Q: The target is 6-carboxy-5,6,7,8-tetrahydropterin synthase from Pseudomonadota.

Target sequence: MQFTVHQRFFFDAAHTLQREVEAAGSRRIHGHTYHAEISVAGPRDPETGMVIDLGHLRTRCAALREQLDHHLLDEVPGLGPATLENLCVFIATALADLRPAPSRVRVWREGVGDGCVLDL

Starting minibinder sequence: GVTEEDFLKILEERKQIPSFKKFKIVLIVKAGDDYYFIIPKIKEDSPDEEKRKYRVWLYHINPYGEIEIYYMIVVKKELEELLKEVEALQ

A model of the two together, with the target as the first chain:
Amino acid sequence: MQFTVHQRFFFDAAHTLQREVEAAGSRRIHGHTYHAEISVAGPRDPETGMVIDLGHLRTRCAALREQLDHHLLDEVPGLGPATLENLCVFIATALADLRPAPSRVRVWREGVGDGCVLDL
Amino acid sequence: GVTEEDFLKILEERKQIPSFKKFKIVLIVKAGDDYYFIIPKIKEDSPDEEKRKYRVWLYHINPYGEIEIYYMIVVKKELEELLKEVEALQ
Repeated sequence: MQFTVHQRFFFDAAHTLQREVEAAGSRRIHGHTYHAEISVAGPRDPETGMVIDLGHLRTRCAALREQLDHHLLDEVPGLGPATLENLCVFIATALADLRPAPSRVRVWREGVGDGCVLDL
Repeated sequence: GVTEEDFLKILEERKQIPSFKKFKIVLIVKAGDDYYFIIPKIKEDSPDEEKRKYRVWLYHINPYGEIEIYYMIVVKKELEELLKEVEALQ
């Protein structure tokens, strides 16, 4: 019997991809609200009844949120260009030590209407 | 439109509490049916206030709850100019 459990969080961040710096002389950089969903798939542990401790997953996600929220993503070490794909990889890498490891990372921008799924 | 009380509730529902615990909203402006608000945070402290740098987030919320976010790094004089610009939208 296989389950998928998840934790979501959101953060507000900005980045300087060339298309986002449009006005001449403008120093205002567009920001976005990003949503992330981390999924963990697996059987229940027969002793705990859990796939993974969601409280622990929540704590790990809160630490990730602190690295991203209200930051210029260009300055986040290890992220690279601030694409949805790279955000997925950054999050997956940061959580790769979890057991079970994440099975999927989804990042999306509700106001823009775009998103990315990384299947692991 | 979005009332000031509803506006603050939107901020709470977004669960940005760690960020807001470190920040204070310094201006909320209603312009027609829209709201603007400004959150500065010191980026580089300085004993000379005129050289102190701030990370500034400018939010714009329309009556449908859609949010636009702008980010900038400014010195004190530029922050004061931004506050005046936004106040003039009232």

A: All structures and outcomes here come from computational predictions, not measurements.

Q: Binder Ile69, in strand 4, lies against target Asp12, Gly31 and His32, with a backbone hydrogen bond to Gly31. Would the Ile69Leu variant be preferred over the starting design?

A: No, the starting design is predicted to bind better. Leucine keeps the backbone bond and the Asp12 and Gly31 contacts but loses His32, while binder Pro18 meets target Phe10. Isoleucine's branching near the backbone may suit this strand better.

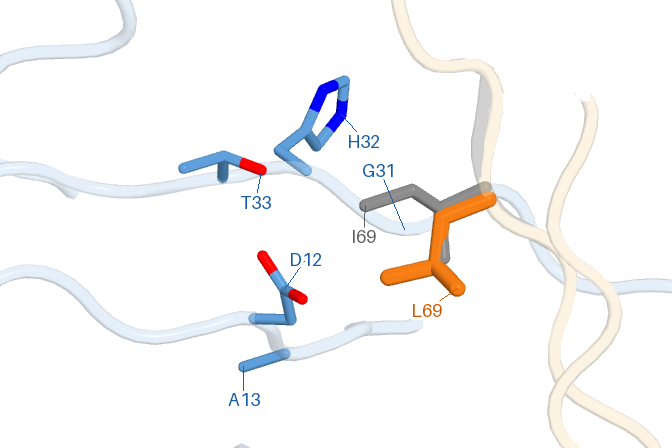
Ile69Leu near target Asp12, Gly31 and His32, with the old side chain gray, the new one orange and target residues blue. Dashes in these pictures mark polar contacts in a single prediction; the text follows the consensus of the predictions, so the two can differ.

Q: Binder Glu85, in helix 3, forms a salt bridge with target Arg28. Does Glu85Ser strengthen, weaken or preserve predicted binding?

A: It weakens it, by this estimate. Serine makes no lasting target contact. Binder Ile73 and Glu78 pick up target Arg27, but apparently cannot make up for the lost charge pair.

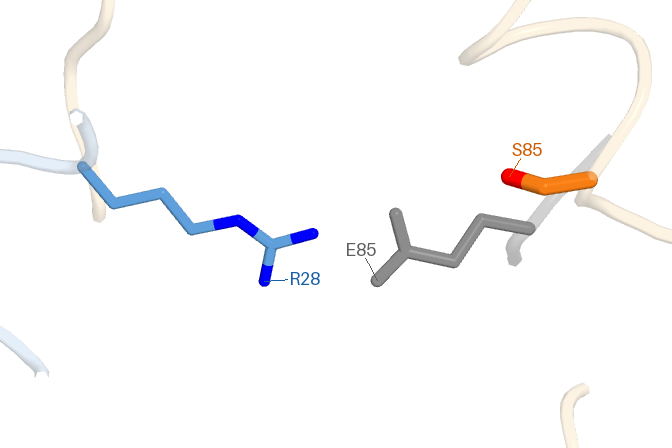
Glu85Ser beside target Arg28.

Q: Binder Tyr59, in strand 3, rests on target Asp12 and hydrogen-bonds to Asp12 and His70. Is the Tyr59Phe variant predicted to be a stronger binder?

A: No, it is predicted to be far weaker, with no reliable bound arrangement. Phenylalanine lacks only the hydroxyl, suggesting that those hydrogen bonds are central to the interface.

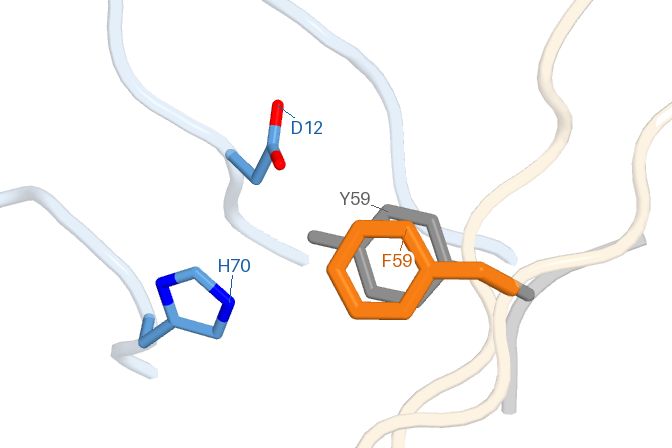
Tyr59Phe laid onto the earlier design's pose, with target Asp12 and His70.

Q: Binder Tyr70, in strand 4, sits against target His30. Is predicted binding enhanced by Tyr70Leu?

A: No, it is essentially unaltered, so tyrosine stays. Leucine also touches His30, and binder Pro18 reaches target Phe10. A nonpolar side chain seems sufficient here, even without a ring.

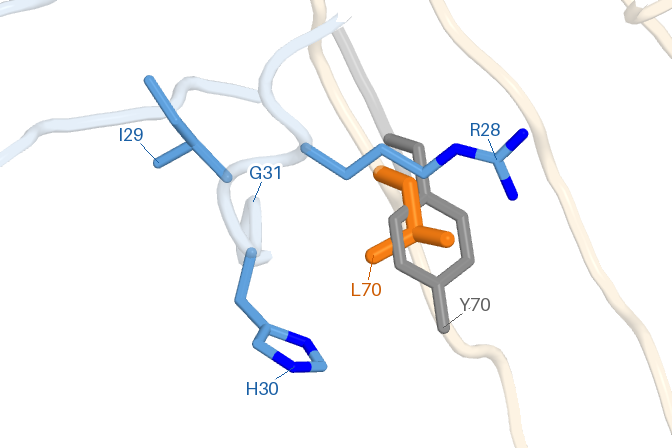
Tyr70Leu with target Arg28, Ile29, His30 and Gly31.

Q: Would Glu85Lys, reversing the binder charge paired with target Arg28, be preferred over the running best?

A: No, the running best is expected to bind better. Lysine finds no stable partner, though binder Phe20 gains contact with target His70. As with serine, the missing salt bridge is the likely cost.

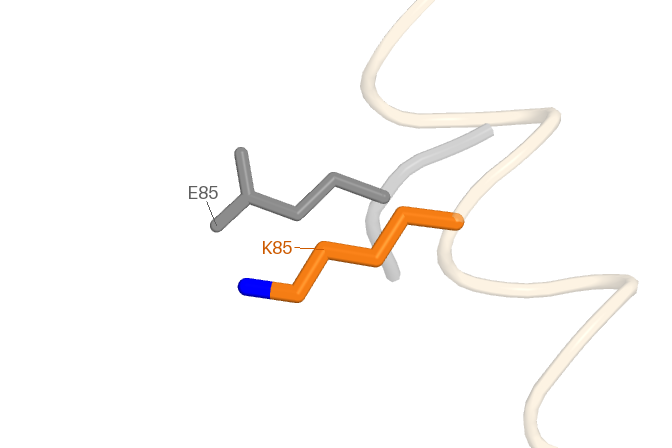
Glu85Lys, with the old binder laid onto the new pose.

Q: Binder Leu82, in helix 3, only grazes target Arg28. What is your best estimate for Leu82Phe?

A: It weakens binding, by this estimate. Phenylalanine also just brushes Arg28, so the contacts offer no explanation. The larger ring may fit poorly within the binder.

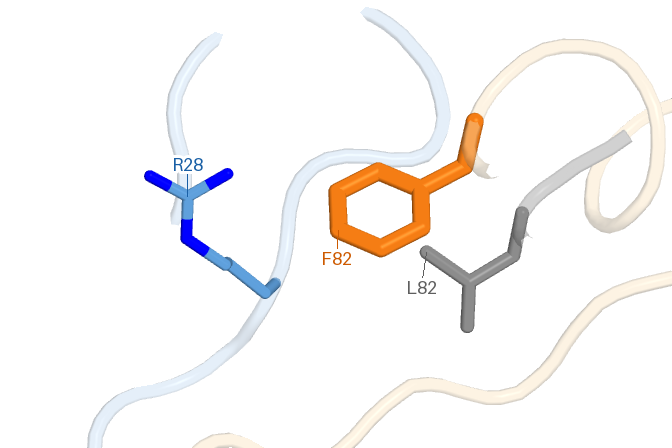
Leu82Phe near target Arg28.

Q: Binder Arg14, in helix 1, leans on target Phe10, forms a salt bridge with Asp12 and hydrogen-bonds to Thr33. Is Arg14Leu predicted to bind more strongly?

A: No, far more weakly in the model. Leucine holds none of those contacts. Arginine probably suits this spot because its long chain offers packing surface while its charged tip reaches polar partners.

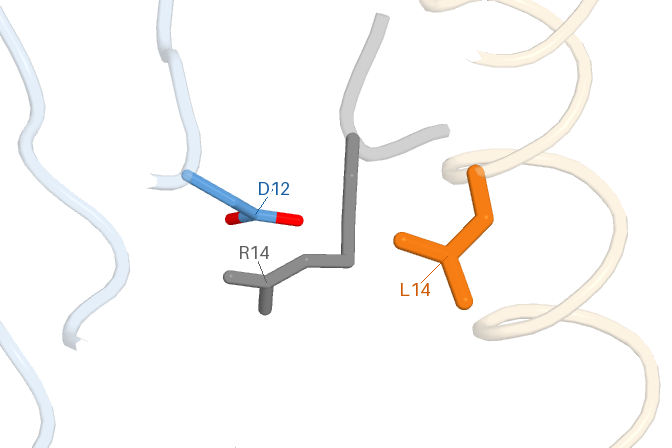
Arg14Leu near target Asp12, with the old binder laid onto the new pose.

Q: Binder Leu58, in strand 3, makes only glancing contact with target Arg28. Does Leu58Ile enhance predicted binding?

A: No, it is diminished. Isoleucine has no persistent target contact, but so small a loss hardly explains the result. Its different shape may disturb the binder's own packing.

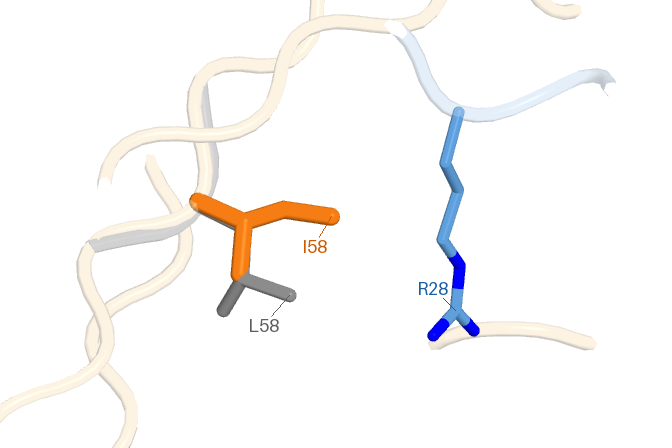
Leu58Ile near target Arg28.

Q: Binder Tyr71, in strand 4, nestles against target Ala14, Ile29 and Leu72, and pairs its backbone with Ile29. Would Tyr71Asp be preferred over the running best?

A: No, the running best is predicted to bind far better. The variant has no dependable pose. A short, charged side chain is probably a poor match for this nonpolar patch.

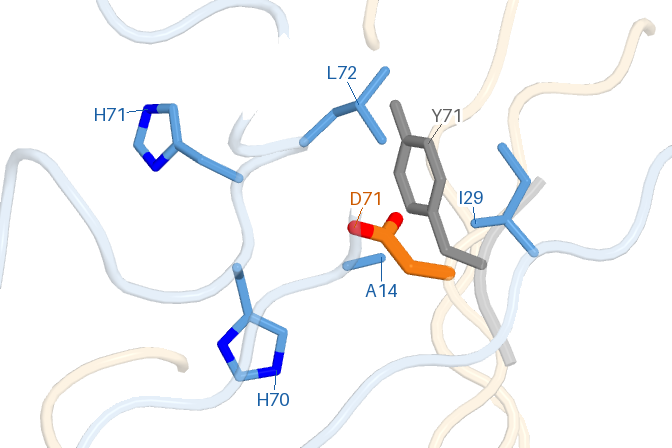
Tyr71Asp laid onto the earlier design's pose, with target Ala14, Ile29, His70, His71 and Leu72.

Q: Binder Ala88, in helix 3, has no regular contact with the target. Would you estimate that Ala88Glu strengthens, weakens or preserves binding?

A: The estimate is that it weakens it. Glutamate makes no lasting contact either, so the interface does not reveal why.

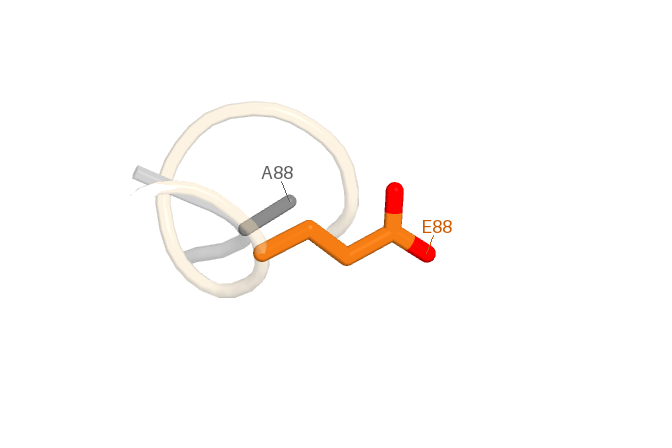
Close-up of Ala88Glu.

Q: Binder Arg55, in strand 3, forms a salt bridge with target Glu75. Is the Arg55Gly variant a stronger binder in the model?

A: Yes, it is predicted to be stronger, and becomes the running best. Glycine gives up the bridge, but binder Ile17 now meets target Phe10 and Arg65, and binder Ser19 makes a backbone hydrogen bond to target Glu66. Removing the long side chain may let the binder settle differently, bringing this distant stretch closer.

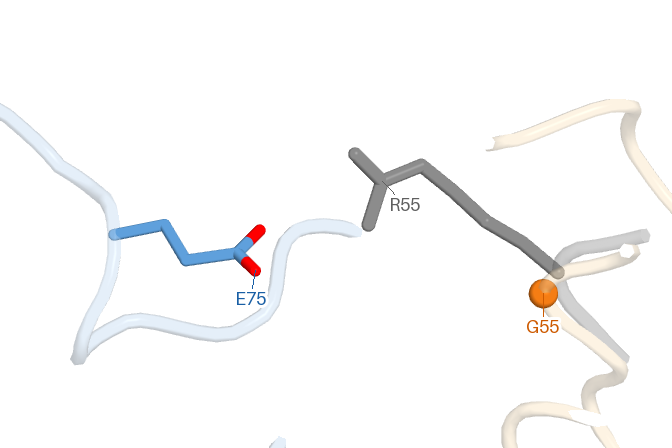
Arg55Gly near target Glu75.

Q: With Gly55 carried forward, does Leu82Ala, shrinking the binder residue that skims target Arg28, enhance predicted binding?

A: No, it is greatly diminished, and the model finds no convincing complex. Since both larger and smaller replacements fare worse, leucine probably supports the binder's fold through a close internal fit.

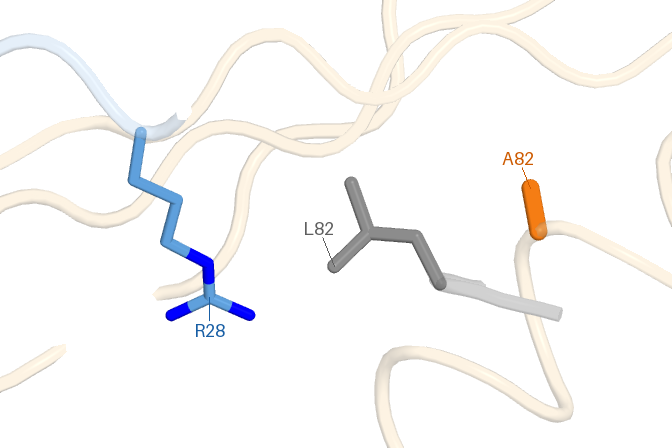
Leu82Ala laid onto the earlier design's pose, with target Arg28.

Q: Binder Ile17, in a loop, lies against target Phe10 and Arg65. Would Ile17Ser be preferred over the running best?

A: No, neither is predicted to bind better, so isoleucine stays. Serine hydrogen-bonds to target Asp69, and binder Pro18 meets target Glu66. Meanwhile, binder Ser19 loses its bonds to Glu66, and binder Phe20 leaves target His70. The gains and losses seem to balance.

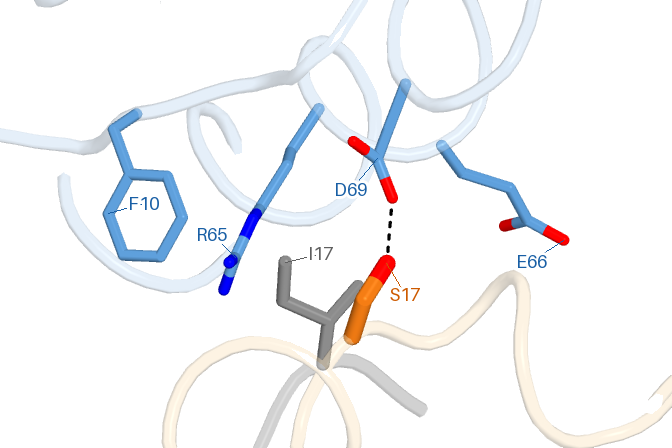
Ile17Ser with target Phe10, Arg65, Glu66 and Asp69.

Q: Binder Phe20, in helix 2, rests against target His70. What is your best estimate for Phe20Ala?

A: It weakens binding greatly, by this estimate. Alanine falls short of the target, and binder Ser19 loses its bonds to target Glu66, although binder Lys15 touches target Phe10. The ring may help position this helix as well as covering His70.

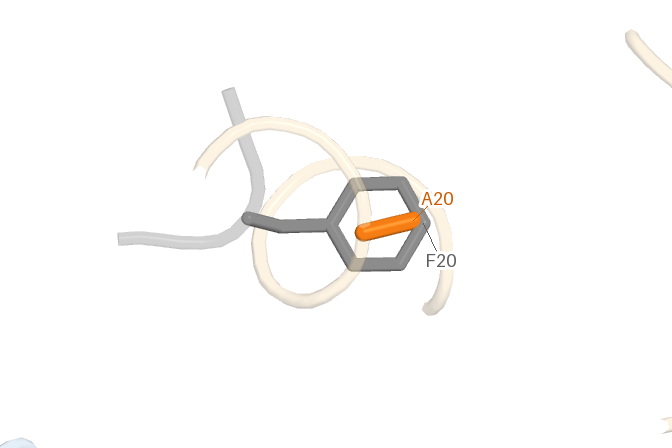
Phe20Ala, with the old binder laid onto the new pose.

Q: Binder Tyr71 still touches target Ala14, Ile29 and Leu72. Is Tyr71Gln predicted to be a stronger binder?

A: No, a weaker one. Glutamine keeps the backbone bond to Ile29 and touches Leu72, but loses the packing against Ala14 and Ile29. Binder Ser19, Lys22 and Lys41 gain polar contacts, while binder Arg14 leaves target Phe10. Together with the aspartate result, this suggests that the patch favors a large, mostly nonpolar side chain.

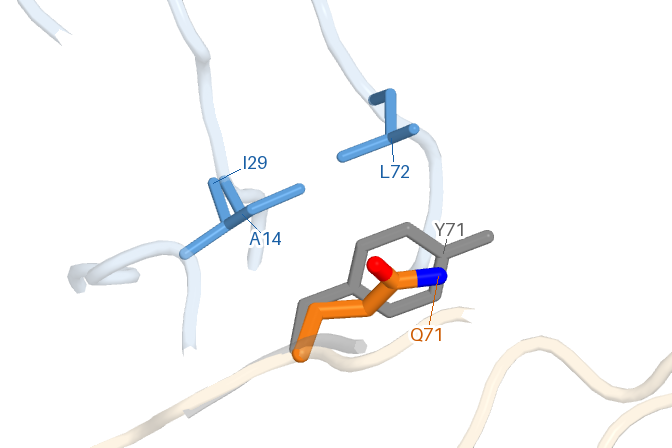
Tyr71Gln with target Ala14, Ile29 and Leu72.

Q: Binder Ile69 still contacts target Asp12, Gly31 and His32. With Gly55 present, does Ile69Leu enhance predicted binding?

A: No, it is diminished. Leucine keeps all those contacts this time, but binder Arg14 loses target Phe10, Asp12 and Thr33. Binder Ser19 and Lys22 gain links to target Arg65 and Glu66, respectively. Different contacts suffer in the two backgrounds, so isoleucine's shape may matter for seating the binder as a whole.

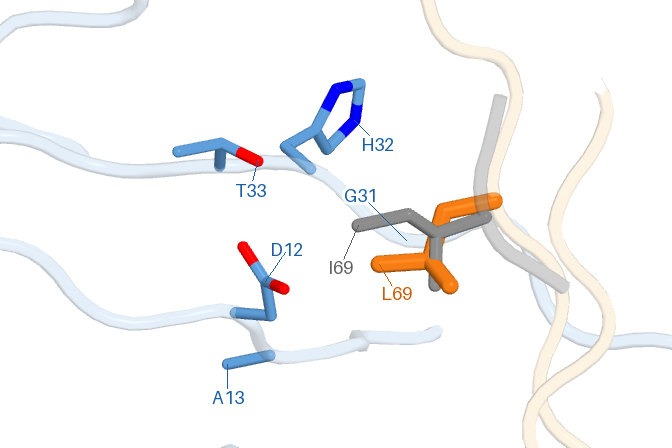
Ile69Leu with target Asp12, Ala13, Gly31, His32 and Thr33.

Q: Binder Pro40, in strand 2, makes no consistent target contact. Would Pro40Ala be preferred over the running best?

A: Yes, it is predicted to bind better and becomes the running best. Alanine also stays clear of the target, but binder Pro18 meets target Glu66, and binder Ser19 touches and hydrogen-bonds to target Asp69. Binder Tyr71 loses target Ala14. Proline lacks a backbone hydrogen-bond donor, so alanine may allow a more regular strand and help indirectly.

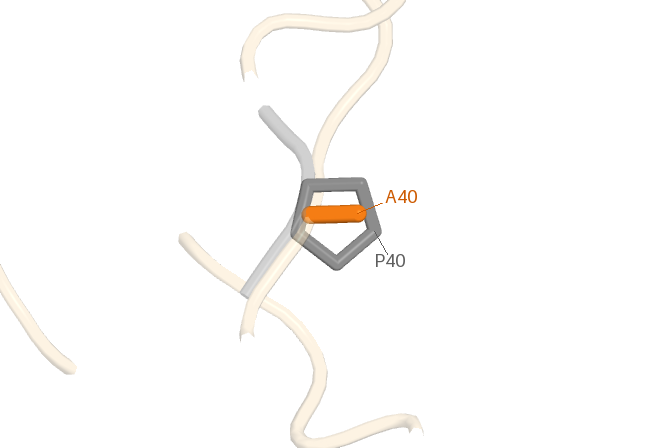
Close-up of Pro40Ala.

Q: With Ala40 carried forward, binder Phe20 still touches target His70. Does Phe20Gln strengthen, weaken or preserve predicted binding?

A: It weakens it, by this estimate. Glutamine makes no lasting contact, and binder Ser19 no longer presses against target Asp69, though binder Tyr71 regains target Ala14. Like alanine, glutamine apparently cannot replace the broad aromatic surface.

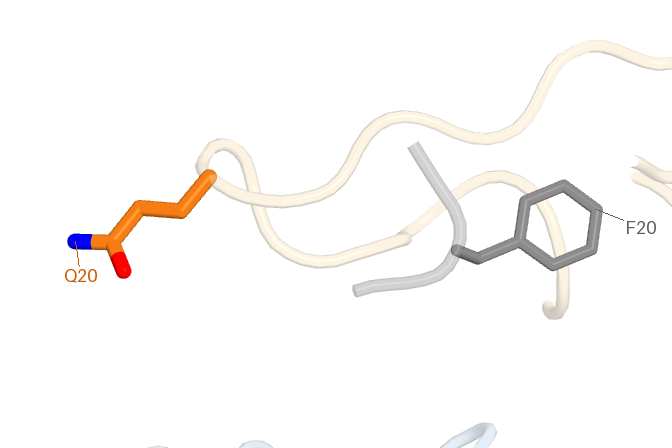
Phe20Gln, with the old binder laid onto the new pose.

Q: Binder Arg14 still engages target Phe10, Asp12 and Thr33. Is Arg14Glu predicted to be a stronger binder?

A: No, a far weaker one. Glutamate merely brushes Phe10. Binder Glu13 also loses Phe10, while binder Pro18 and the Ser19 backbone lose target Glu66. Repulsion from Asp12 may contribute, but neutral leucine also fares very poorly, so losing arginine's interactions is probably the shared cause.

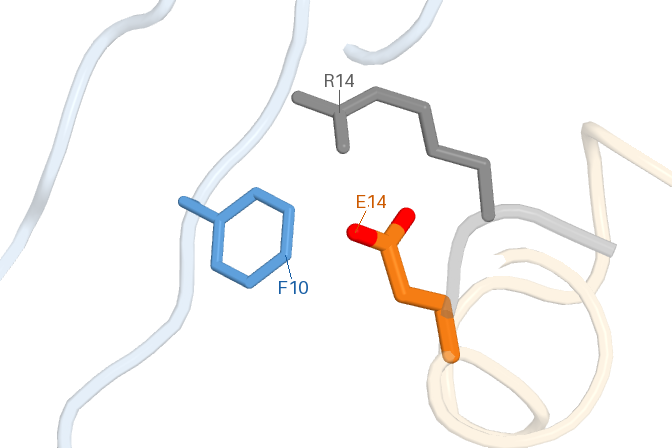
Arg14Glu near target Phe10, with the old binder laid onto the new pose.

Q: Which design is best overall?

A: The one carrying Arg55Gly and Pro40Ala. It is predicted to bind far better than the start, with a confidently modelled interface.

Final sequence: GVTEEDFLKILEERKQIPSFKKFKIVLIVKAGDDYYFIIAKIKEDSPDEEKRKYGVWLYHINPYGEIEIYYMIVVKKELEELLKEVEALQ

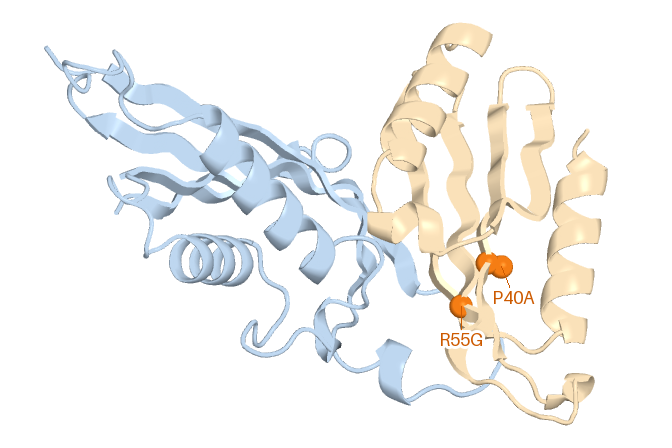
The final complex, with the target pale blue, the binder pale orange and the side chains that differ from the start as orange spheres.

Q: What does this target want from a binder?

A: The predictions favor a binder strand whose backbone pairs with target Ile29 and Gly31, carrying isoleucine at binder position 69 and a large, mostly nonpolar residue such as tyrosine at 71. Around target Asp12, they favor the positive charge and reach of binder Arg14 and the hydroxyl of binder Tyr59, which also bonds to target His70. His70 is further covered by binder Phe20, where an aromatic ring is preferred, and by binder Phe23, Ile39 and Trp57, which are untested. Target Arg28 is best served by a negative charge at binder position 85.

Binder positions 17 and 70 tolerate serine and leucine, respectively. Glycine at 55 and alanine at 40 are favored without touching the target, apparently by helping binder residues 17 to 19 reach target Arg65, Glu66 and Asp69.

The predictions argue against removing binder Arg14 or the Tyr59 hydroxyl, putting smaller or polar residues at 20 or 71, and losing the acid at 85. They also favor leaving binder Leu58, Leu82 and Ala88 in place, despite how little these touch the target.